The starting design is an antibody Fv directed at a phosphopantetheine-binding protein. Its VH loops lie over an acidic stretch of the target and an adjoining short helix, while VL reaches neighbouring helices.

Target: MSLVDEVSALWGEYLDGCEVGADDDFFALGGNSLIGIQIIDRVSQDYGVELSVRAFYLAQTPARVAELIARGRALP

Starting design: VH: QVQLVQSGAEVKKPGSSVKVSCKASGYTKPGYQFHWVRQAPGQGLEWMGWIIPKNGKTQYNEKFKGRVTITADKSTSTAYMELSSLRSEDTAVYYCARIEYLNFYWGQGTTVTVSS VL: DIQMTQSPSSLSASVGDRVTITCKASQNIDIVLAWYQQKPGKAPKSLISSASTLQSGVPSRFSGSGSGTDFTLTISSLQPEDFATYFCQQLGMDSQTFGQGTKVEIK

Structure prediction before any mutation:
């Protein structure tokens, strides 16, 4: 399962089981700042990567969030 | 780019109800929110609520205290807003909108006039 | 609910002027703010998303800045088609709130 698929599934957990595509916009799907903070915390727990709130909001999609996670994992 | 087309202008009496429709065309996403916003003459924009057509989930501005009902028909890509117990201060242009990339994409607006 | 306060409520300006409009949020909204232009009888038109991201087709004389609670829309050299009302909007919470608007008029 790709990292993008994992992030999409993670989003679905917080968006009432909504089926989430790789390029679906977080806020359009019913995301908000509170849900965003919860997802950032889960990313820290699951991947050891600390996303800033701004980076998360600007990424907006599972594909772009997956890029941020992959980039963060590559750092020592 | 989604295009939103709303139903035509309405003239209503106080105490009645109005139901405005908003049809999405082009690229549509049933999991994406439709929002309703109104603007009284010479006034600012006032958010009324949203719906996710795919699952029917809604949120409303408490100001309307159960007078607003937002529904959707995902088979026709159409959202509806019904406002009941109309008062003269409900005279406004009613807009539907879709949110994408932290921005609203607006319908053309529907004028609702409430007069005796 | 987050209150959005715009200033000024209106201003008069001439073609070529630099125009600055501010928007203040009652609490931190990071960059989750949009700017719109509205002409009489028309729906709002998107100008700026995420506080500073210029929307496609919007002239480069428009710019947005700010984060947290204080935001600014700037028109570097006002053009005849820019006389309109401008609104900010916070989009970070389930409820949405708009600034009351700033009307830019011909001096």
């Amino acid at each position: 399962m790709s990292l993008v698929d994992e992030v999409s599934a993670l989003w679905g957990e917080y968006l009432d089981g909504c089926e989430v595509g790789a390029d679906d916009d977080f806020f359009a799907l019913g995301g908000n700042s509170l849900i965003g903070i919860q997802i950032i915390d889960r990313v820290s727990q699951d991947y050891g990567v600390e996303l800033s709130v701004r980076a998360f909001y600007l990424a907006q999609t599972p594909a772009r969030v997956a890029e941020l996670i992959a980039r963060g994992r590559a750092l020592p | 780019q989604v295009q939103l087309v709303q139903s035509g202008a309405e003239v209503k009496k106080p105490g009645s109800s109005v139901k405005v429709s908003c049809k999405a065309s082009g690229y549509t996403k049933p999991g994406y929110q439709f929002h309703w916003v109104r603007q009284a003459p010479g006034q600012g924009l006032e958010w009324m609520g949203w719906i996710i057509p795919k699952n029917g989930k809604t949120q409303y501005n408490e100001k309307f205290k159960g007078r607003v009902t937002i529904t959707a028909d995902k088979s026709t890509s159409t959202a509806y807003m019904e406002l009941s117990s109309l008062r003269s201060e409900d005279t406004a242009v009613y807009y539907c909108a879709r949110i994408e990339y932290l921005n609203f994409y607006w319908g053309q607006g529907t004028t609702v006039t409430v007069s005796s | 609910d987050i209150q959005m306060t715009q200033s000024p409520s209106s201003l008069s300006a001439s073609v070529g002027d630099r125009v600055t409009i501010t928007c203040k949020a009652s609490q931190n909204i990071d960059i989750v703010l949009a700017w719109y232009q509205q002409k009489p009888g028309k729906a709002p038109k998107s100008l700026i998303s995420s506080a500073s991201t210029l929307q496609s087709g919007v002239p480069s004389r428009f710019s947005g800045s700010g984060s947290g609670t204080d935001f600014t829309l700037t028109i570097s050299s006002l053009q005849p088609e820019d006389f309109a009302t401008y609104f900010c909007q916070q989009l970070g919470m389930d409820s949405q709130t708009f600034g009351q608007g700033t009307k830019v008029e011909i001096k």

Numbering is sequential along each chain and follows no antibody scheme. VH K29 and K57 form salt bridges with target D24 and D16, respectively. VH Y32 and Q33 rest against target A28, and VH I99 and L102 meet target F27. VL D30, I31 and V32 cover target R54, Y57 and L58, while VL G92 hydrogen-bonds to target S33.

All structures and outcomes here come from computer predictions of the interface, not from measurements. Each candidate is compared with the template, the best design so far.

## Candidate 1: VL V32L

VL V32L gives a better predicted binder. Valine touches only target Y57, whereas leucine keeps that contact and also reaches target F27. The longer nonpolar side chain probably fills the space between these aromatic rings more fully. The substitution enters the template.

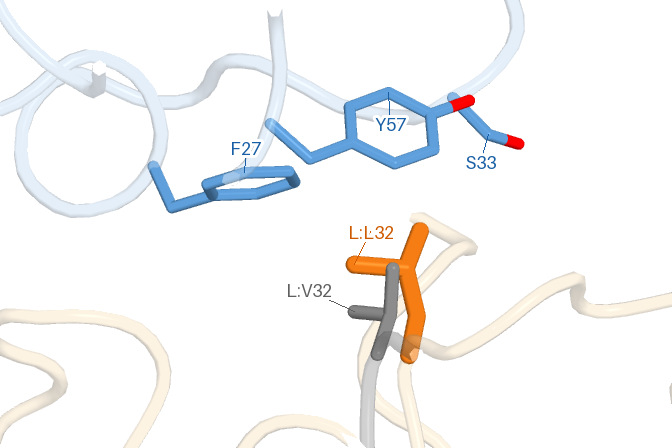
VL V32L is shown with the old side chain in gray, the new one in orange, and target F27, S33 and Y57 in blue. Dashes in these pictures mark polar contacts in a single prediction; the text follows the consensus of the predictions, so the two can differ.

## Candidate 2: VH G31K

VH G31K is expected to help, and it is kept. Glycine only grazes target L29. Lysine lies against that residue, hydrogen-bonds to the backbone of target E19 and forms a salt bridge with target D24. VH K29 gives up its own bridge to D24, and VH I52 and K54 lose some packing, so the new lysine seems well enough placed to outweigh those costs.

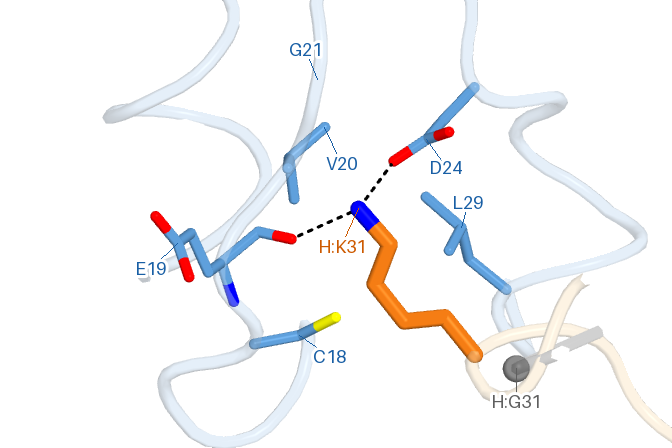
VH G31K appears with target C18, E19, D24 and L29.

## Candidate 3: VH K54R

VH K54R is predicted to boost binding. The lysine has no stable partner, but arginine settles against target C18. Since the charge is unchanged, the benefit plausibly comes from arginine's reach and broad, flat tip. VH Y101 loses contact with target Q60, but the candidate becomes the template.

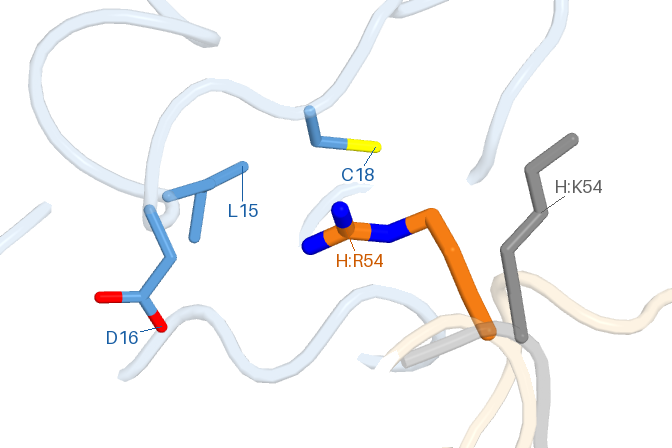
VH K54R is drawn beside target L15, D16 and C18.

## Candidate 4: VH L102W

With VH L102W, the design is a far poorer predicted binder. Tryptophan retains leucine's contact with target F27, adds target Y57 and Q60, and hydrogen-bonds to the Y57 backbone. These gains do not explain the result, although the large ring may be hard to accommodate in these surroundings. The template keeps leucine.

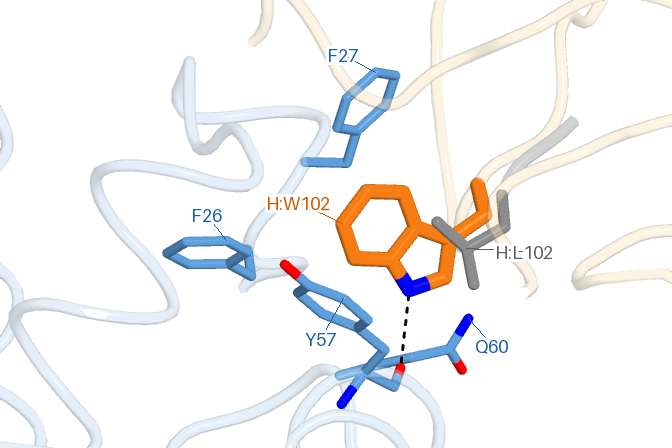
VH L102W is shown among target F26, F27, Y57 and Q60.

## Candidate 5: VH Y32E and VL G92N

Together, VH Y32E and VL G92N are expected to hurt severely. The tyrosine lies across target D24, D25, A28 and L29 and hydrogen-bonds to the D25 backbone. Glutamate keeps only the A28 packing and puts a negative charge near D24. VL N92 preserves the backbone bonds to target S33 and adds further hydrogen bonding. Lost packing and repulsion at VH 32 are the likelier cause, though neither substitution is tested alone. Both are dropped.

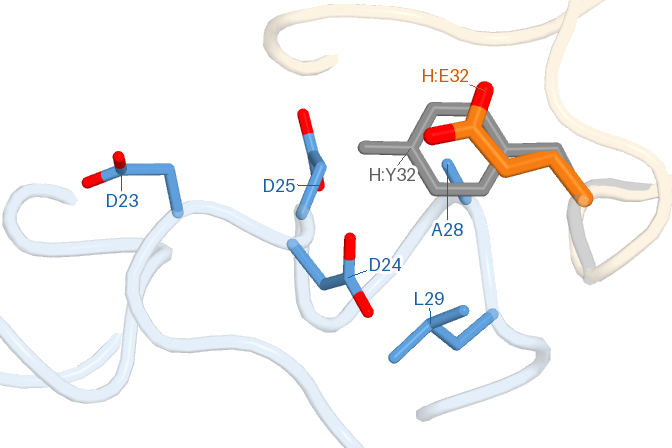
VH Y32E appears with target D24, D25, A28 and L29.

## Candidate 6: VH I99G

VH I99G leaves predicted binding about the same. Isoleucine presses against target F27 and A28, while glycine only brushes A28. New contacts elsewhere may compensate: VH Y101 meets target D25 and Q60, and VL I31 meets target Y57. The isoleucine side chain appears dispensable, but the template stays as it is.

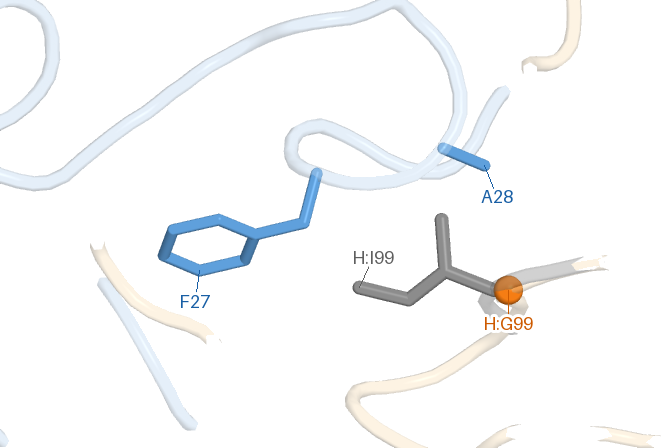
VH I99G is drawn next to target F27 and A28.

## Candidate 7: VH K57R and VL L32A

Combining VH K57R with VL L32A is predicted to diminish binding. Arginine maintains the salt bridge to target D16 and adds packing there. Alanine still touches target Y57 but no longer reaches F27, and VL D30 loses its salt bridge to target R54. The VL losses fit the lesson of candidate 1, although the pairing prevents assigning blame. Neither substitution is kept.

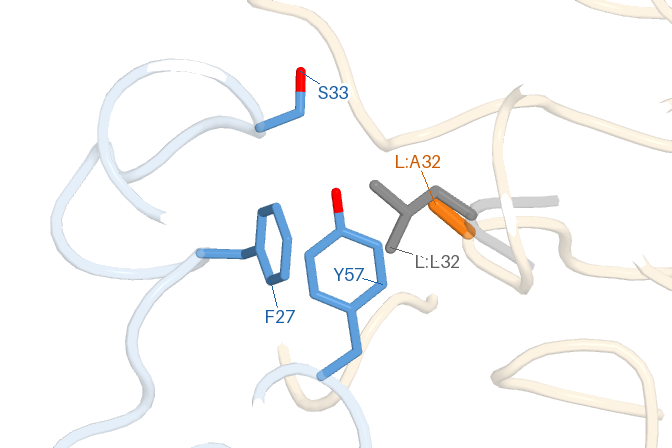
VL L32A is shown with target F27, S33 and Y57.

## Candidate 8: VH I99R and VL I31Q

VH I99R plus VL I31Q makes a much poorer predicted binder. Arginine stays against target F27 but loses A28, bringing a charge to a nonpolar patch. Glutamine retains the packing with target R54 and L58 and hydrogen-bonds to that arginine, whose salt bridge with VL D30 disappears. Either replacement of a hydrophobic residue could be costly, and the template is unchanged.

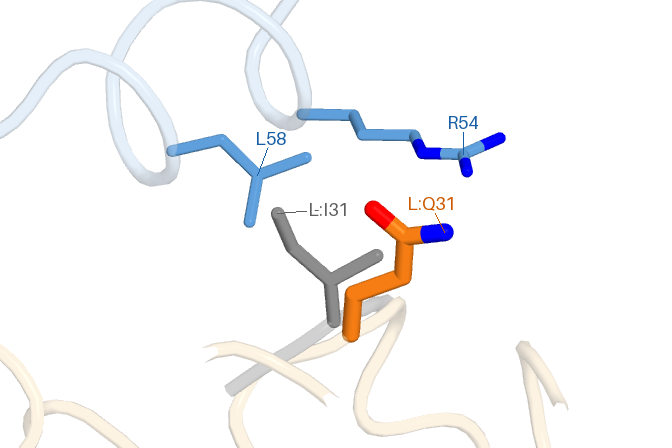
VL I31Q appears beside target R54 and L58, with the old binder laid onto the new pose.

## Candidate 9: VH I99G and VH L102W

Pairing VH I99G with VH L102W yields a better predicted binder. Glycine hardly touches target F27 and A28, where isoleucine was packed. Tryptophan extends beyond leucine's F27 contact to target F26, N32 and Y57, and hydrogen-bonds to the Y57 backbone. VH Y32 gains a hydrogen bond to target D24, and VH Q33 gains one to the F27 backbone, while VL L32 loses touch with F27.

Separately, on this same template, the glycine is neutral and the tryptophan is strongly unfavorable. Removing the isoleucine side chain probably makes room for the ring to sit differently, which shows why neighbouring substitutions cannot simply be added up. Both are carried forward.

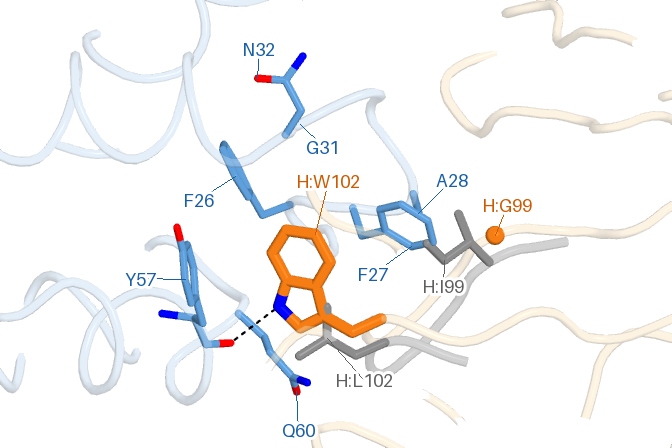
VH I99G and L102W are shown among target F26, F27, A28, N32 and Y57.

## Candidate 10: VL L91R

VL L91R is expected to hurt badly and is discarded. In the template, this leucine rests on target F27. The candidate cannot be placed reliably on the target, so its contacts are unknown. A long, charged side chain may be ill suited to the hydrophobic cluster around that ring.

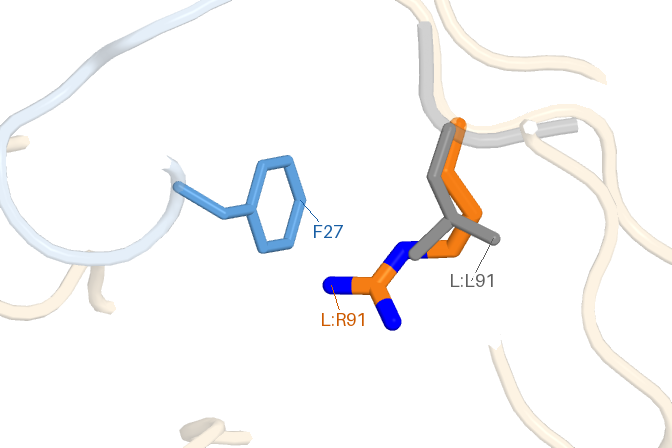
VL L91R is drawn near target F27, with the candidate laid onto the template's pose.

## Candidate 11: VH R54K and VH W102G

Predicted binding diminishes sharply with VH R54K and VH W102G. Lysine gives up arginine's contact with target C18 and its hydrogen bond to the target L15 backbone. Glycine loses tryptophan's whole aromatic site and merely grazes target Q60. Emptying that site probably matters greatly, but the lysine also reverses an earlier gain, so both may contribute. The template stands.

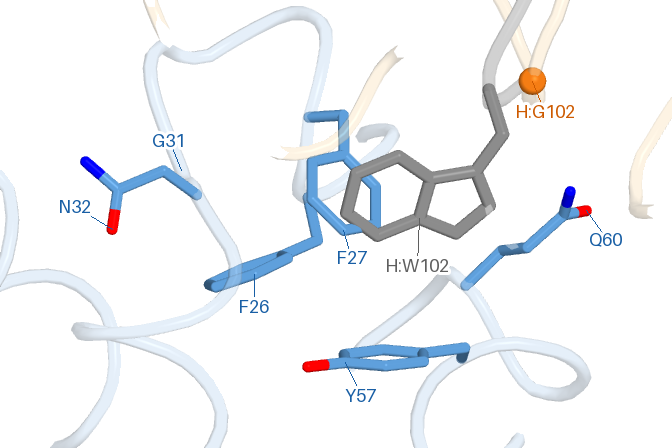
VH W102G appears with target F26, F27, N32, Y57 and Q60.

## Candidate 12: VH Y32R and VL D94N

The candidate carrying VH Y32R and VL D94N is a far poorer predicted binder. In the template, the tyrosine hydrogen-bonds to target D24 and covers D24, A28 and L29, while VL D94 only skims target N32. The new complex is too uncertain to interpret. Both charged replacements of this tyrosine fare badly, hinting that its ring matters, though each comes with another substitution. The pair is set aside.

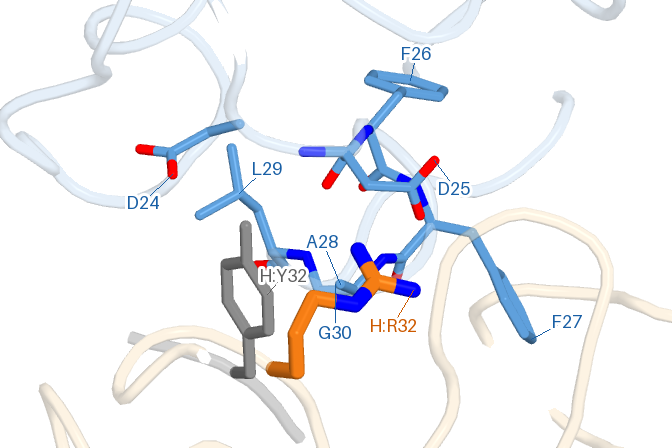
VH Y32R is overlaid on the template's pose, near target D24, A28 and L29.

## Candidate 13: VH R54Y

VH R54Y is expected to hurt. Tyrosine finds no lasting contact to replace those of arginine with target L15 and C18. VH K31 also loses its salt bridge to target D24, and VH Y32 its hydrogen bond there. As lysine is inferior too, neither bulk nor positive charge alone seems sufficient. Arginine stays.

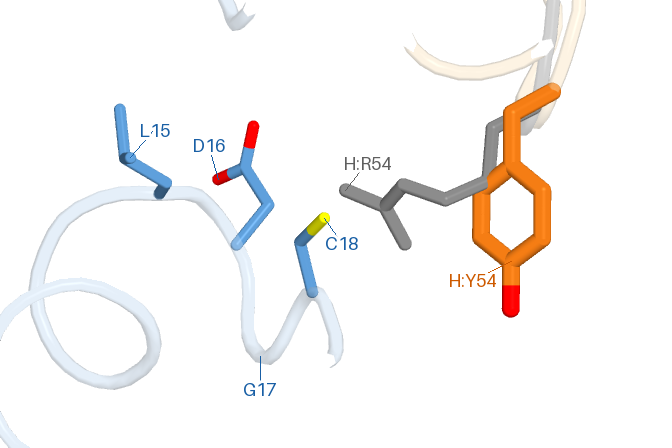
VH R54Y is shown beside target L15, D16, G17 and C18.

## Candidate 14: VL L32K

VL L32K is predicted to diminish binding greatly. Leucine lies against target Y57, whereas the lysine candidate has no dependable binding arrangement from which to read contacts. Taken with the valine and alanine candidates, this suggests a preference for a sizeable, uncharged side chain. The template retains leucine.

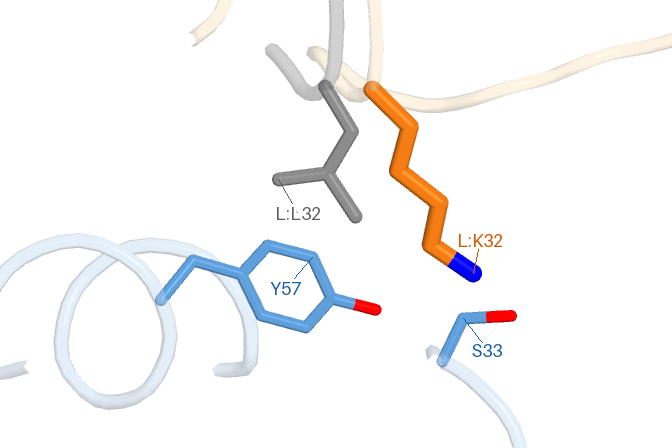
VL L32K is superimposed on the template's pose, with target S33 and Y57.

## Candidate 15: VH G99R

VH G99R produces a much poorer predicted binder and is not adopted. Arginine contacts target F27 and A28 more fully than glycine does. However, VH Q33 loses its hydrogen bond to the F27 backbone and its packing against A28, and VH E100 parts from target D25. VH W102 picks up target Q60, as in candidate 4, suggesting that a large residue at VH 99 again crowds the ring.

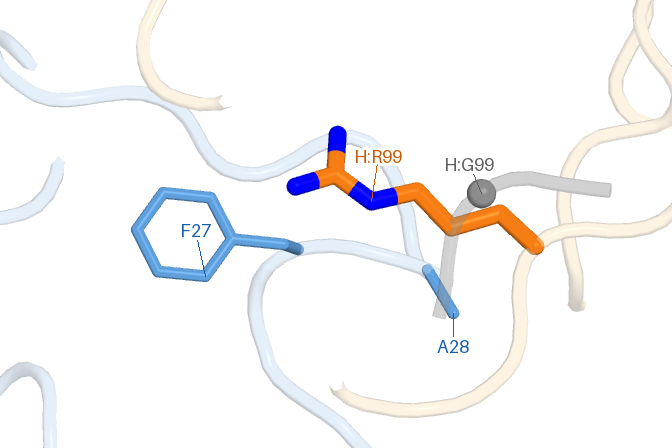
VH G99R is drawn with target F27 and A28.

## The resulting design

Candidate 9 is the best overall and a far better predicted binder than the starting design. It carries VH G31K, K54R, I99G and L102W together with VL V32L, and its interface is modelled with confidence.

Final design: VH: QVQLVQSGAEVKKPGSSVKVSCKASGYTKPKYQFHWVRQAPGQGLEWMGWIIPRNGKTQYNEKFKGRVTITADKSTSTAYMELSSLRSEDTAVYYCARGEYWNFYWGQGTTVTVSS VL: DIQMTQSPSSLSASVGDRVTITCKASQNIDILLAWYQQKPGKAPKSLISSASTLQSGVPSRFSGSGSGTDFTLTISSLQPEDFATYFCQQLGMDSQTFGQGTKVEIK

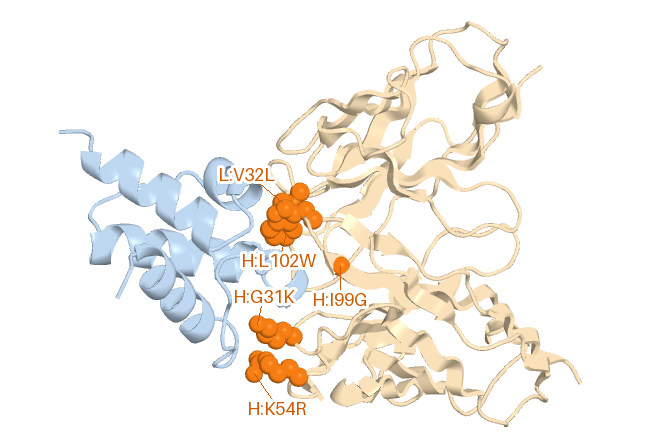
The whole final complex shows the target in pale blue, the binder in pale orange, and side chains that differ from the start as orange spheres.

Around target F26, F27 and Y57, the predictions favor hydrophobic side chains with room to fit. That means tryptophan at VH 102 paired with glycine at VH 99, supported by leucines at VL 32 and 91. Along the target's acidic stretch, they favor lysine at VH 31 and tyrosine at VH 32 to engage D24, and arginine at VH 54 to reach L15 and C18. The best model also has salt bridges from VH K57 to target D16 and from VL D30 to target R54, along with backbone hydrogen bonds from VH Q33 to target A28 and from VL G92 to target S33.

The predictions argue against positive charge at VL 32 or 91, a bulky residue at VH 99 beside the tryptophan, and lysine or tyrosine at VH 54. Less certainly, they also disfavor a charged replacement for VH Y32. Added contacts are expected to help most when the neighbouring side chains can accommodate them.